Engineer: What is the target, and where does the antibody sit?

Analyst: It is a WXG100 family type VII secretion target from Acetobacteraceae, possibly a single domain of the protein. The site is helical, mixing hydrophobic side chains with polar and positively charged ones.

Engineer: Here is the target sequence: MTVDDQAIVQEQLRQALDAFQKLQTLVLDAHRRLKGLPPAQVEAFWNGQGRRIDATLRSSAMQVEAAFKAFSATGQVASAKDRHLVTEARRYLAEGP

And the starting antibody Fv, numbered sequentially along each chain: VH: EVQLVESGGGLVKPGGSLKLSCAASGFTISGDDMSWVRQTPEKRLELVAHINDDGSSTYYPDTVKGRFTISRDNAKNTLYLQMSSLKSEDTAMYYCTRESLDIYYMVYWGQGTTLTVSS VL: DIVMTQSHKFMSTSVGDRVSITCKASQDIFFFLAWYQQRPGQSPKLLIYSLFLRATGVPDRFTGSGSGTDFTFTISSVQAEDLAVYYCQQDFGGQYTFGGGTKLEIK

In silico complex, binder last:
Amino acid sequence: MTVDDQAIVQEQLRQALDAFQKLQTLVLDAHRRLKGLPPAQVEAFWNGQGRRIDATLRSSAMQVEAAFKAFSATGQVASAKDRHLVTEARRYLAEGP
Amino acid sequence: EVQLVESGGGLVKPGGSLKLSCAASGFTISGDDMSWVRQTPEKRLELVAHINDDGSSTYYPDTVKGRFTISRDNAKNTLYLQMSSLKSEDTAMYYCTRESLDIYYMVYWGQGTTLTVSS
Amino acid sequence: DIVMTQSHKFMSTSVGDRVSITCKASQDIFFFLAWYQQRPGQSPKLLIYSLFLRATGVPDRFTGSGSGTDFTFTISSVQAEDLAVYYCQQDFGGQYTFGGGTKLEIK
Repeated sequence: MTVDDQAIVQEQLRQALDAFQKLQTLVLDAHRRLKGLPPAQVEAFWNGQGRRIDATLRSSAMQVEAAFKAFSATGQVASAKDRHLVTEARRYLAEGP
Repeated sequence: EVQLVESGGGLVKPGGSLKLSCAASGFTISGDDMSWVRQTPEKRLELVAHINDDGSSTYYPDTVKGRFTISRDNAKNTLYLQMSSLKSEDTAMYYCTRESLDIYYMVYWGQGTTLTVSS
Repeated sequence: DIVMTQSHKFMSTSVGDRVSITCKASQDIFFFLAWYQQRPGQSPKLLIYSLFLRATGVPDRFTGSGSGTDFTFTISSVQAEDLAVYYCQQDFGGQYTFGGGTKLEIK
């Protein structure tokens, strides 16, 4: 394994984790912004977007899993923060929202 | 490997009718929402019909409502667009699209089929 | 209807340049924005969805950003093959709408 290969895999993991965390933040922000709307509009939003949001989070979590497997195969060790995010992604894949 | 192939386009006079088909391969359409999107000669993209995975819900913009009908035959893995009362402004390239909510989110587009409405 | 506006119909650039294409929504669409690439003679191809997420196989030189009503698509180092029309698309409601497109020309 070359240094370039380790750097590529490390960057892939960083990007996957950043994307998953950012997506979680956007979903939480959507929840906060919806609190100011009439209940019927909030219900319509989740009926229209809930499946897509779930699929998007699941896809992002799958990318974290794949990137972490490739990272671990190089023998590199992830930080405690990164391992926590991987655990969150794996839990999401196993259990859903 | 995933392919959507549109067919049935052609030259039609105003007031005429035409039916477009979209044959899917490399996947089963039964679990996916699908749409027809057209591209005008001015290169504008417009949704013209949407149908959900089991066909129980459809949507049409006002510009085509009452004239166009989207349908799906999941057993034949095929999407359709029945068009009637055609107008010159319906002249466009018509694309079949598929929204995949599988492991990797994607929207697939066919190669398109051309409809020309001219007197 | 949610109107998507791309204020620049044409942009000219050179290989290696950074270029940004803007898109404005007529109402808050949260993060439900996509970017499509249409190369000459081809159908549109999804590049970015959910504001910033790259579709499978899309190079990391393509990024999306923005919030609410104001969105930006950026190519960090333009390549010759990036000659295309770029469309933004809102996916907030059941009625998807597209911007008018921005044609990127490569010198």

How should I read the outcomes?

Analyst: All structures and binding verdicts are computed, and none has been tested experimentally. Each candidate is compared with the baseline, the best design so far.

Engineer: The first candidate is heavy Y105F/light F30E. Heavy Y105, in CDR-H3, grazes target S59, while light F30, in CDR-L1, rests against target A30, R33 and L34. What happens?

Analyst: The pair is predicted to impair binding severely, and no reliable pose emerges. Putting a charge on a largely hydrophobic patch could be costly, but the swaps cannot be separated.

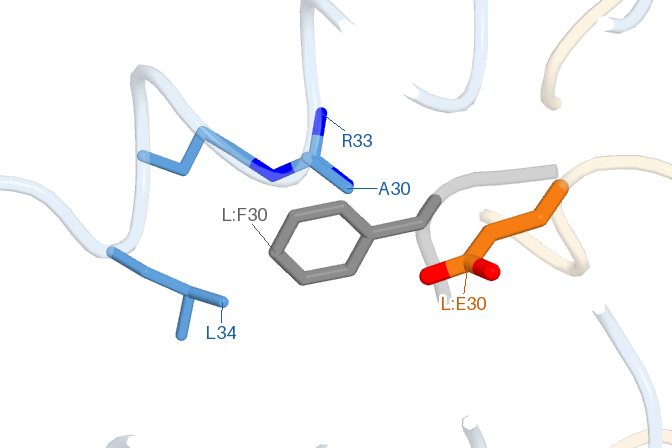
Light F30E beside target A30, R33 and L34, with the old side chain gray, the new one orange and target residues blue. Dashes in these pictures mark polar contacts in a single prediction; the text counts only contacts that most of the models share.

Engineer: What about light F32L? That CDR-L1 ring contacts target F45, Q49 and I53.

Analyst: It is predicted to improve binding and becomes the baseline. Leucine keeps F45 and Q49 but leaves I53, while heavy Y104 shifts toward target R51 and R52. A smaller hydrophobic group may let the loops settle more comfortably.

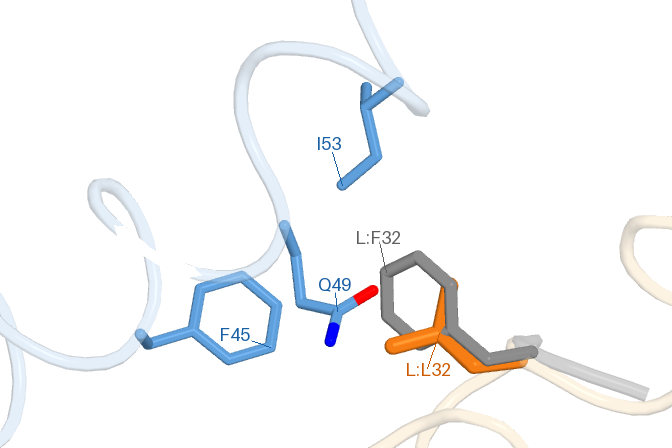
Light F32L with target F45, Q49 and I53.

Engineer: Next is light F30L/Y96R. F30 now touches target R33, L34 and F45, and Y96, in CDR-L3, hydrogen-bonds to target R52.

Analyst: Together they are predicted to improve binding, so both carry forward. Light L30 adds target A30 to its contacts, suggesting a closer fit. Light R96 puts a positive charge near R52, which ordinarily repels, so its contacts offer no explanation for the gain.

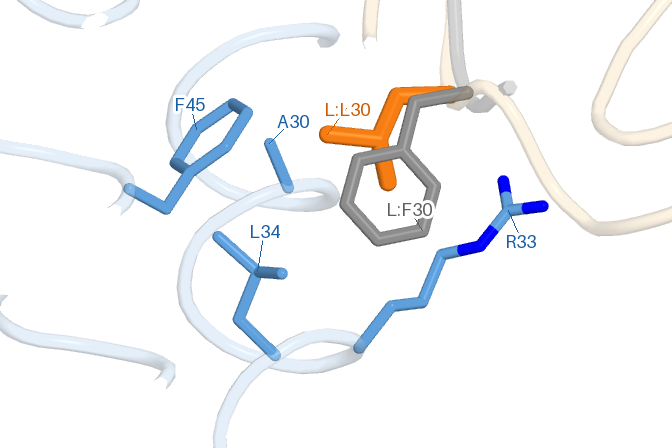
Light F30L with target A30, R33, L34 and F45.

Engineer: And heavy D102T, where the CDR-H3 aspartate only brushes target A55, T56 and S59?

Analyst: Predicted binding is essentially unchanged, and the baseline stays. Threonine makes the same glancing contacts, so the charge seems to matter little here.

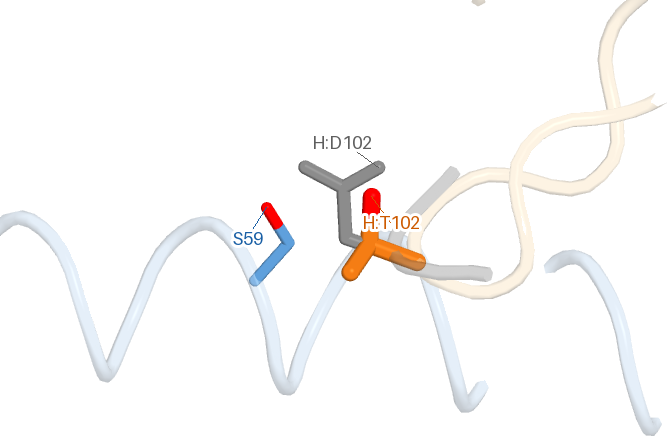
Heavy D102T near target S59.

Engineer: Consider light D91Y/F92R in CDR-L3. D91 forms a salt bridge with target R52. F92 leans on target F45 and hydrogen-bonds to target Q49 through its backbone.

Analyst: These are predicted to impair binding sharply, leaving no trustworthy pose. Removing an acid and adding a base beside an arginine-rich surface is a plausible cause, as is losing the aromatic contact.

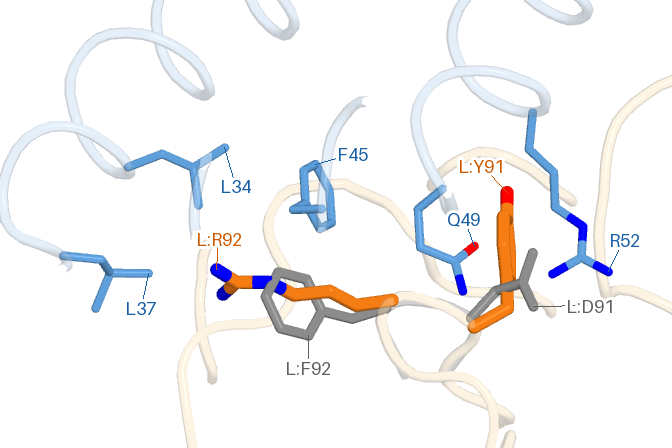
Light D91Y/F92R laid onto the baseline pose, with target L34, L37, F45, Q49 and R52.

Engineer: What if heavy D102T comes with heavy I103R? Both old residues skim target T56 and S59, and D102 also skims A55.

Analyst: That combination is predicted to improve binding, and both swaps enter the baseline. The new side chains remain peripheral, but heavy L101 gains target A55, heavy Y104 gains target M62, and heavy E99 packs against target R52. Since D102T alone is neutral, I103R probably matters, alone or with its partner, perhaps by repositioning the loop.

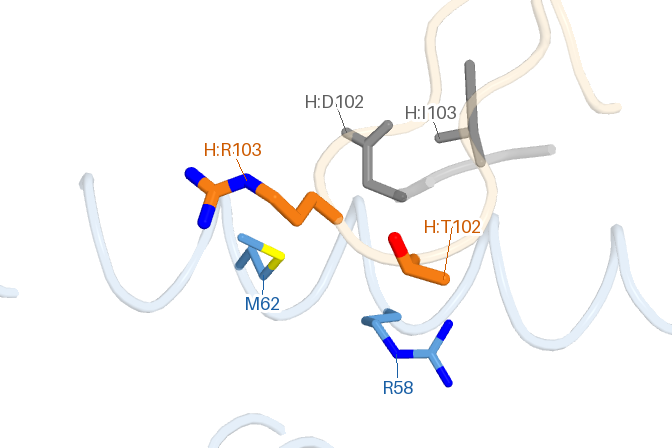
Heavy D102T/I103R with target R58 and M62, the old binder laid onto the new pose.

Engineer: Now light F92K/R96Y. F92 contacts target L34 and F45, and R96 lies against target R52.

Analyst: The swaps are predicted to impair binding. Lysine retains F45 but loses L34, and tyrosine finds no stable partner. Either loss could outweigh relief from the neighboring positive charges.

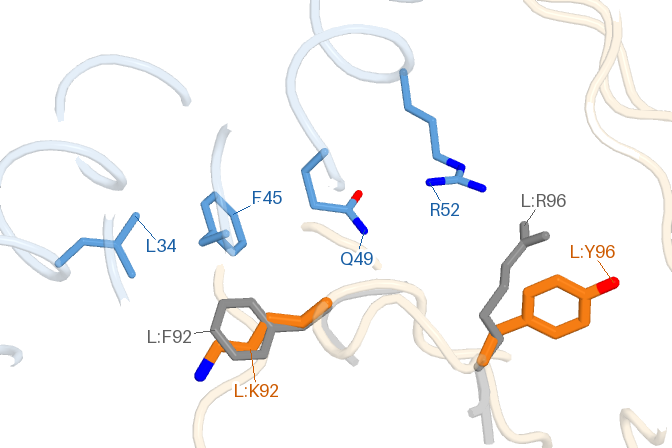
Light F92K/R96Y with target L34, F45, Q49 and R52.

Engineer: How does light F52L fare? This CDR-L2 phenylalanine spans target A19, K22, L23 and L26.

Analyst: Here leucine is predicted to impair binding. It holds the other contacts but no longer reaches L23, so this broad patch appears to need the ring's larger surface.

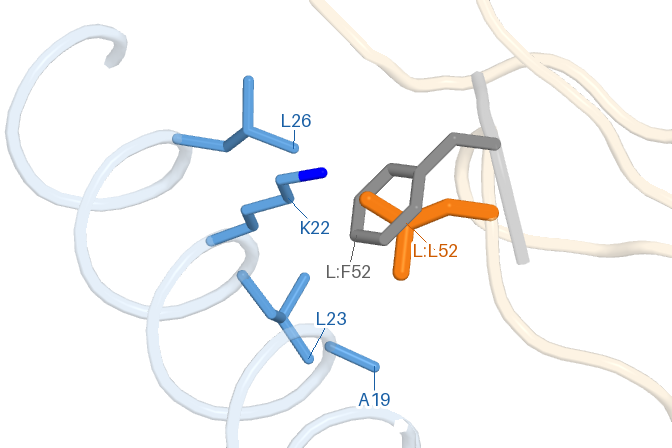
Light F52L with target A19, K22, L23 and L26.

Engineer: Its neighbor, light L53, touches target L23. What does L53H do?

Analyst: It is predicted to impair binding, although histidine keeps L23 and adds target T56. A polar ring may be a poorer partner for leucine, and heavy E99 also loses its packing on target R52.

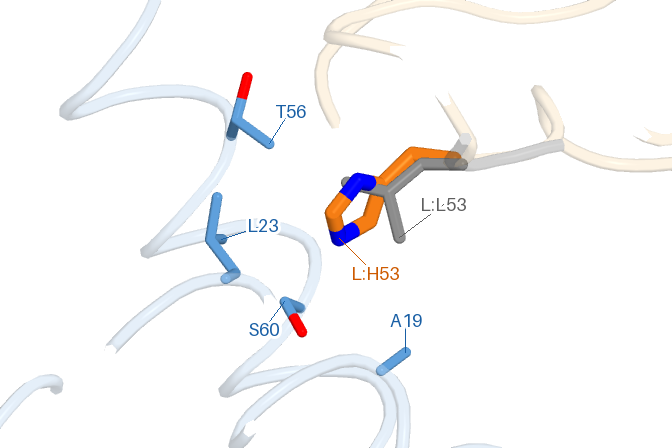
Light L53H with target A19, L23, T56 and S60.

Engineer: Take light G93L/R96Y. The backbone of G93, in CDR-L3, hydrogen-bonds to target Q49, while R96 sits against target R52.

Analyst: This candidate is predicted to impair binding. Leucine reaches target F45, but the hydrogen bond disappears and tyrosine again lacks a steady contact. Glycine may permit a backbone shape that leucine disfavors, though either swap could be responsible.

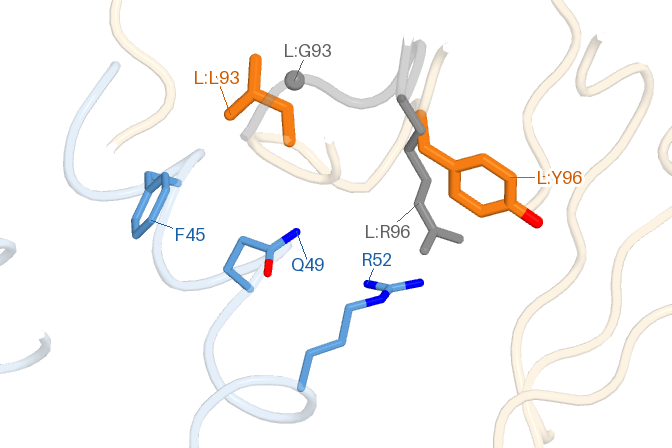
Light G93L/R96Y with target F45, Q49 and R52.

Engineer: What about heavy E99D/light R96D? Both old residues pack on target R52, and E99, in CDR-H3, also makes a salt bridge to it.

Analyst: Despite the complementary charges, they are predicted to impair binding. Heavy D99 keeps the bridge without the packing, and light D96 has no lasting contact. The salt bridge from heavy D33 to target R51 also goes. Reach may count alongside charge.

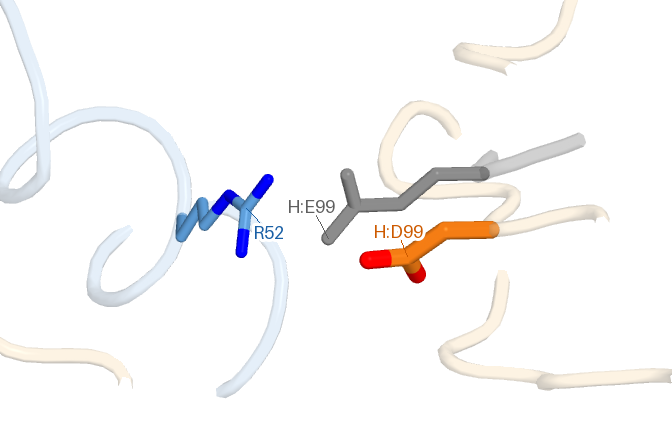
Heavy E99D beside target R52.

Engineer: Then heavy L101Q/light S50T. L101, in CDR-H3, contacts target A55 and makes a backbone hydrogen bond to target R58. S50, in CDR-L2, touches and hydrogen-bonds to target T56.

Analyst: Both together are predicted to impair binding. Glutamine makes no consistent contact, and threonine touches T56 without the hydrogen bond. Each gives something up, so the cost may be shared.

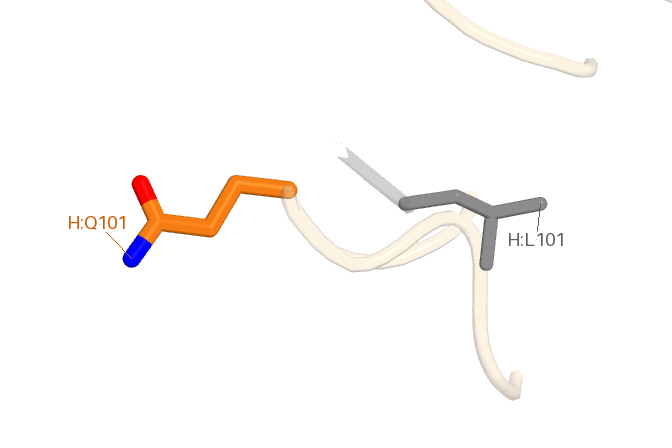
Heavy L101Q, the old binder laid onto the new pose, with no target residue near enough to draw.

Engineer: Suppose light L30F restores the original ring, where leucine now meets target A30, R33 and L34.

Analyst: The reversal is predicted to impair binding, which supports leucine's own contribution. Phenylalanine touches the same residues, but light F92 loses target L34 and CDR-L3's hydrogen bonds rearrange. The ring may crowd that neighboring loop.

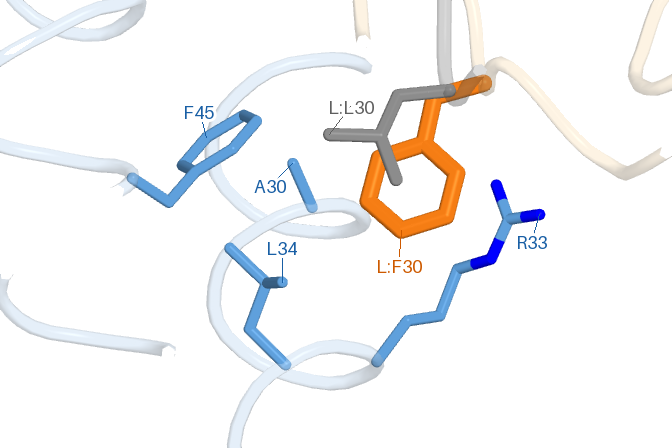
Light L30F with target A30, R33, L34 and F45.

Engineer: And light Y49W/D91Y? Framework residue Y49 rests on target T56. D91 packs on target R52, with a backbone hydrogen bond to target Q49.

Analyst: They are predicted to impair binding heavily, with no dependable pose. Both candidates containing D91Y behave this way, which casts suspicion on a bulky ring there without isolating it.

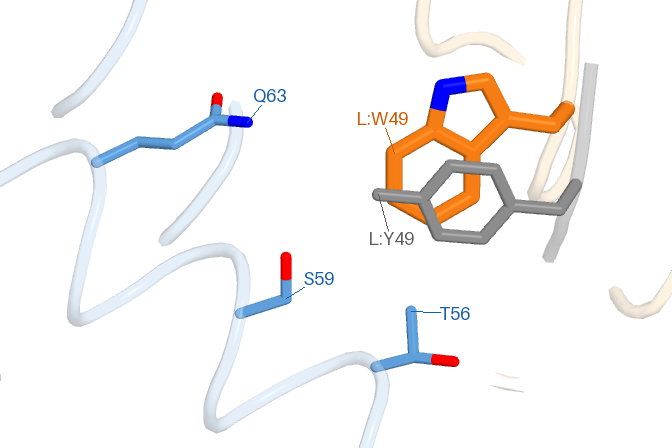
Light Y49W with target T56, S59 and Q63.

Engineer: Next, heavy L101N/light F31W. L101 engages target A55 and R58, while F31, in CDR-L1, nestles among target L23, L26, V27, A30 and I53.

Analyst: This pairing is predicted to impair binding greatly. Asparagine only grazes target R51, R52 and A55, and tryptophan loses L23. Weaker hydrophobic contact on the heavy side and an awkward fit on the light side could both contribute.

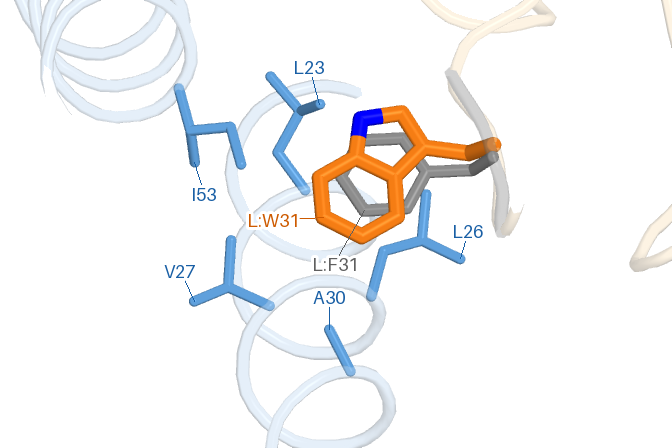
Light F31W with target L23, L26, V27, A30 and I53.

Engineer: How about heavy T102I/light F92I? T102 just brushes target R58, and F92 covers target L34 and F45.

Analyst: The change is predicted to impair binding substantially. Heavy I102 has no steady partner, and light I92 keeps only F45. Heavy Y104 also leaves target M62 and Q63, and heavy Y105 loses its backbone hydrogen bond to target S59, so the damage seems to spread along CDR-H3.

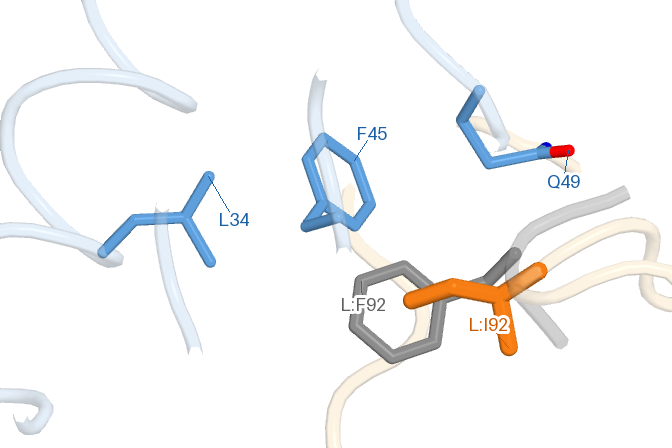
Light F92I with target L34, F45 and Q49.

Engineer: What does light Y49W do alone, replacing the tyrosine against target T56?

Analyst: It is predicted to impair binding, though less than alongside D91Y, further implicating that swap. Tryptophan keeps T56 and adds target S59, but heavy Y104 loses target Q63. The extra bulk may nudge CDR-H3 aside.

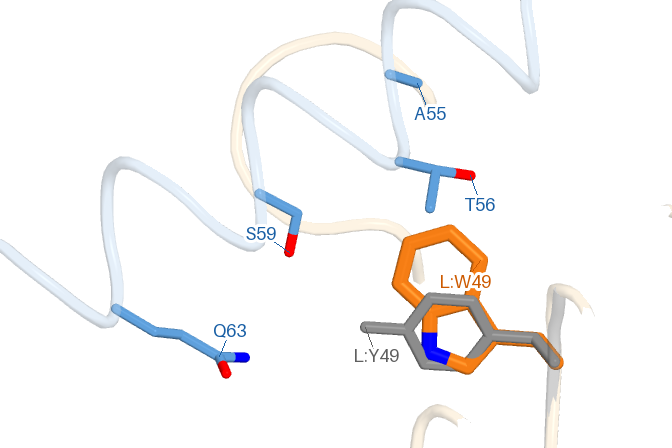
Light Y49W with target A55, T56, S59 and Q63.

Engineer: Consider light F31L/Y49K. F31 occupies the patch formed by target L23, L26, V27, A30 and I53, and Y49 contacts target T56.

Analyst: These swaps are predicted to impair binding markedly, and the pose shifts. Leucine touches only target L26 and D29, while lysine ends up near the positive target R52. Lost anchoring and repulsion are both plausible causes.

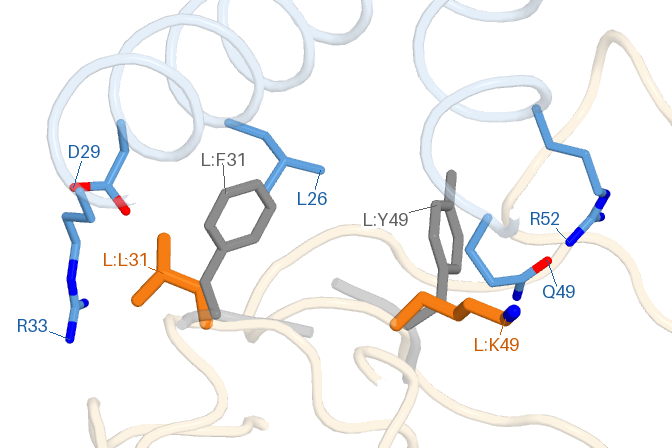
Light F31L/Y49K with target L26, D29, R33, Q49 and R52, the old binder laid onto the new pose.

Engineer: Which design comes out best overall?

Analyst: The one carrying light F30L/F32L/Y96R and heavy D102T/I103R. It is predicted to bind far better than the start, with a confidently modelled interface.

Its sequence is: VH: EVQLVESGGGLVKPGGSLKLSCAASGFTISGDDMSWVRQTPEKRLELVAHINDDGSSTYYPDTVKGRFTISRDNAKNTLYLQMSSLKSEDTAMYYCTRESLTRYYMVYWGQGTTLTVSS VL: DIVMTQSHKFMSTSVGDRVSITCKASQDILFLLAWYQQRPGQSPKLLIYSLFLRATGVPDRFTGSGSGTDFTFTISSVQAEDLAVYYCQQDFGGQRTFGGGTKLEIK

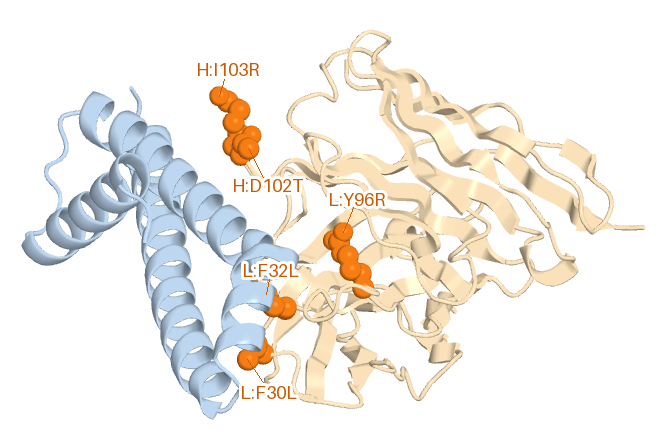
The final complex, with the target pale blue, the binder pale orange and side chains that differ from the start as orange spheres.

Engineer: So what does this target want from a binder?

Analyst: The predictions favor hydrophobic side chains sized to each patch. Phenylalanines at light 31 and 52 cover the surface around target L23 and L26, aided by light L53, and light F92 spans target L34 and F45. At light 30 and 32, leucine beats phenylalanine. Heavy L101 and Y104 extend the interface to target A55, M62 and Q63.

On the polar side, the favored design pairs light D28 with target R33, heavy D33 with target R51, and heavy E99 with target R52. Light D91 and G93 offer backbone hydrogen bonds to target Q49, while light Y49 and S50 hold target T56. Light R96 and heavy R103 accompany gains, but neither is tested alone.

The predictions argue against shrinking light F52, enlarging light Y49 or L30, and putting histidine at light 53. More tentatively, since the evidence comes from paired swaps, avoid a ring at light 91, replacing light F31 or F92, and polar side chains at light 30 or heavy 101.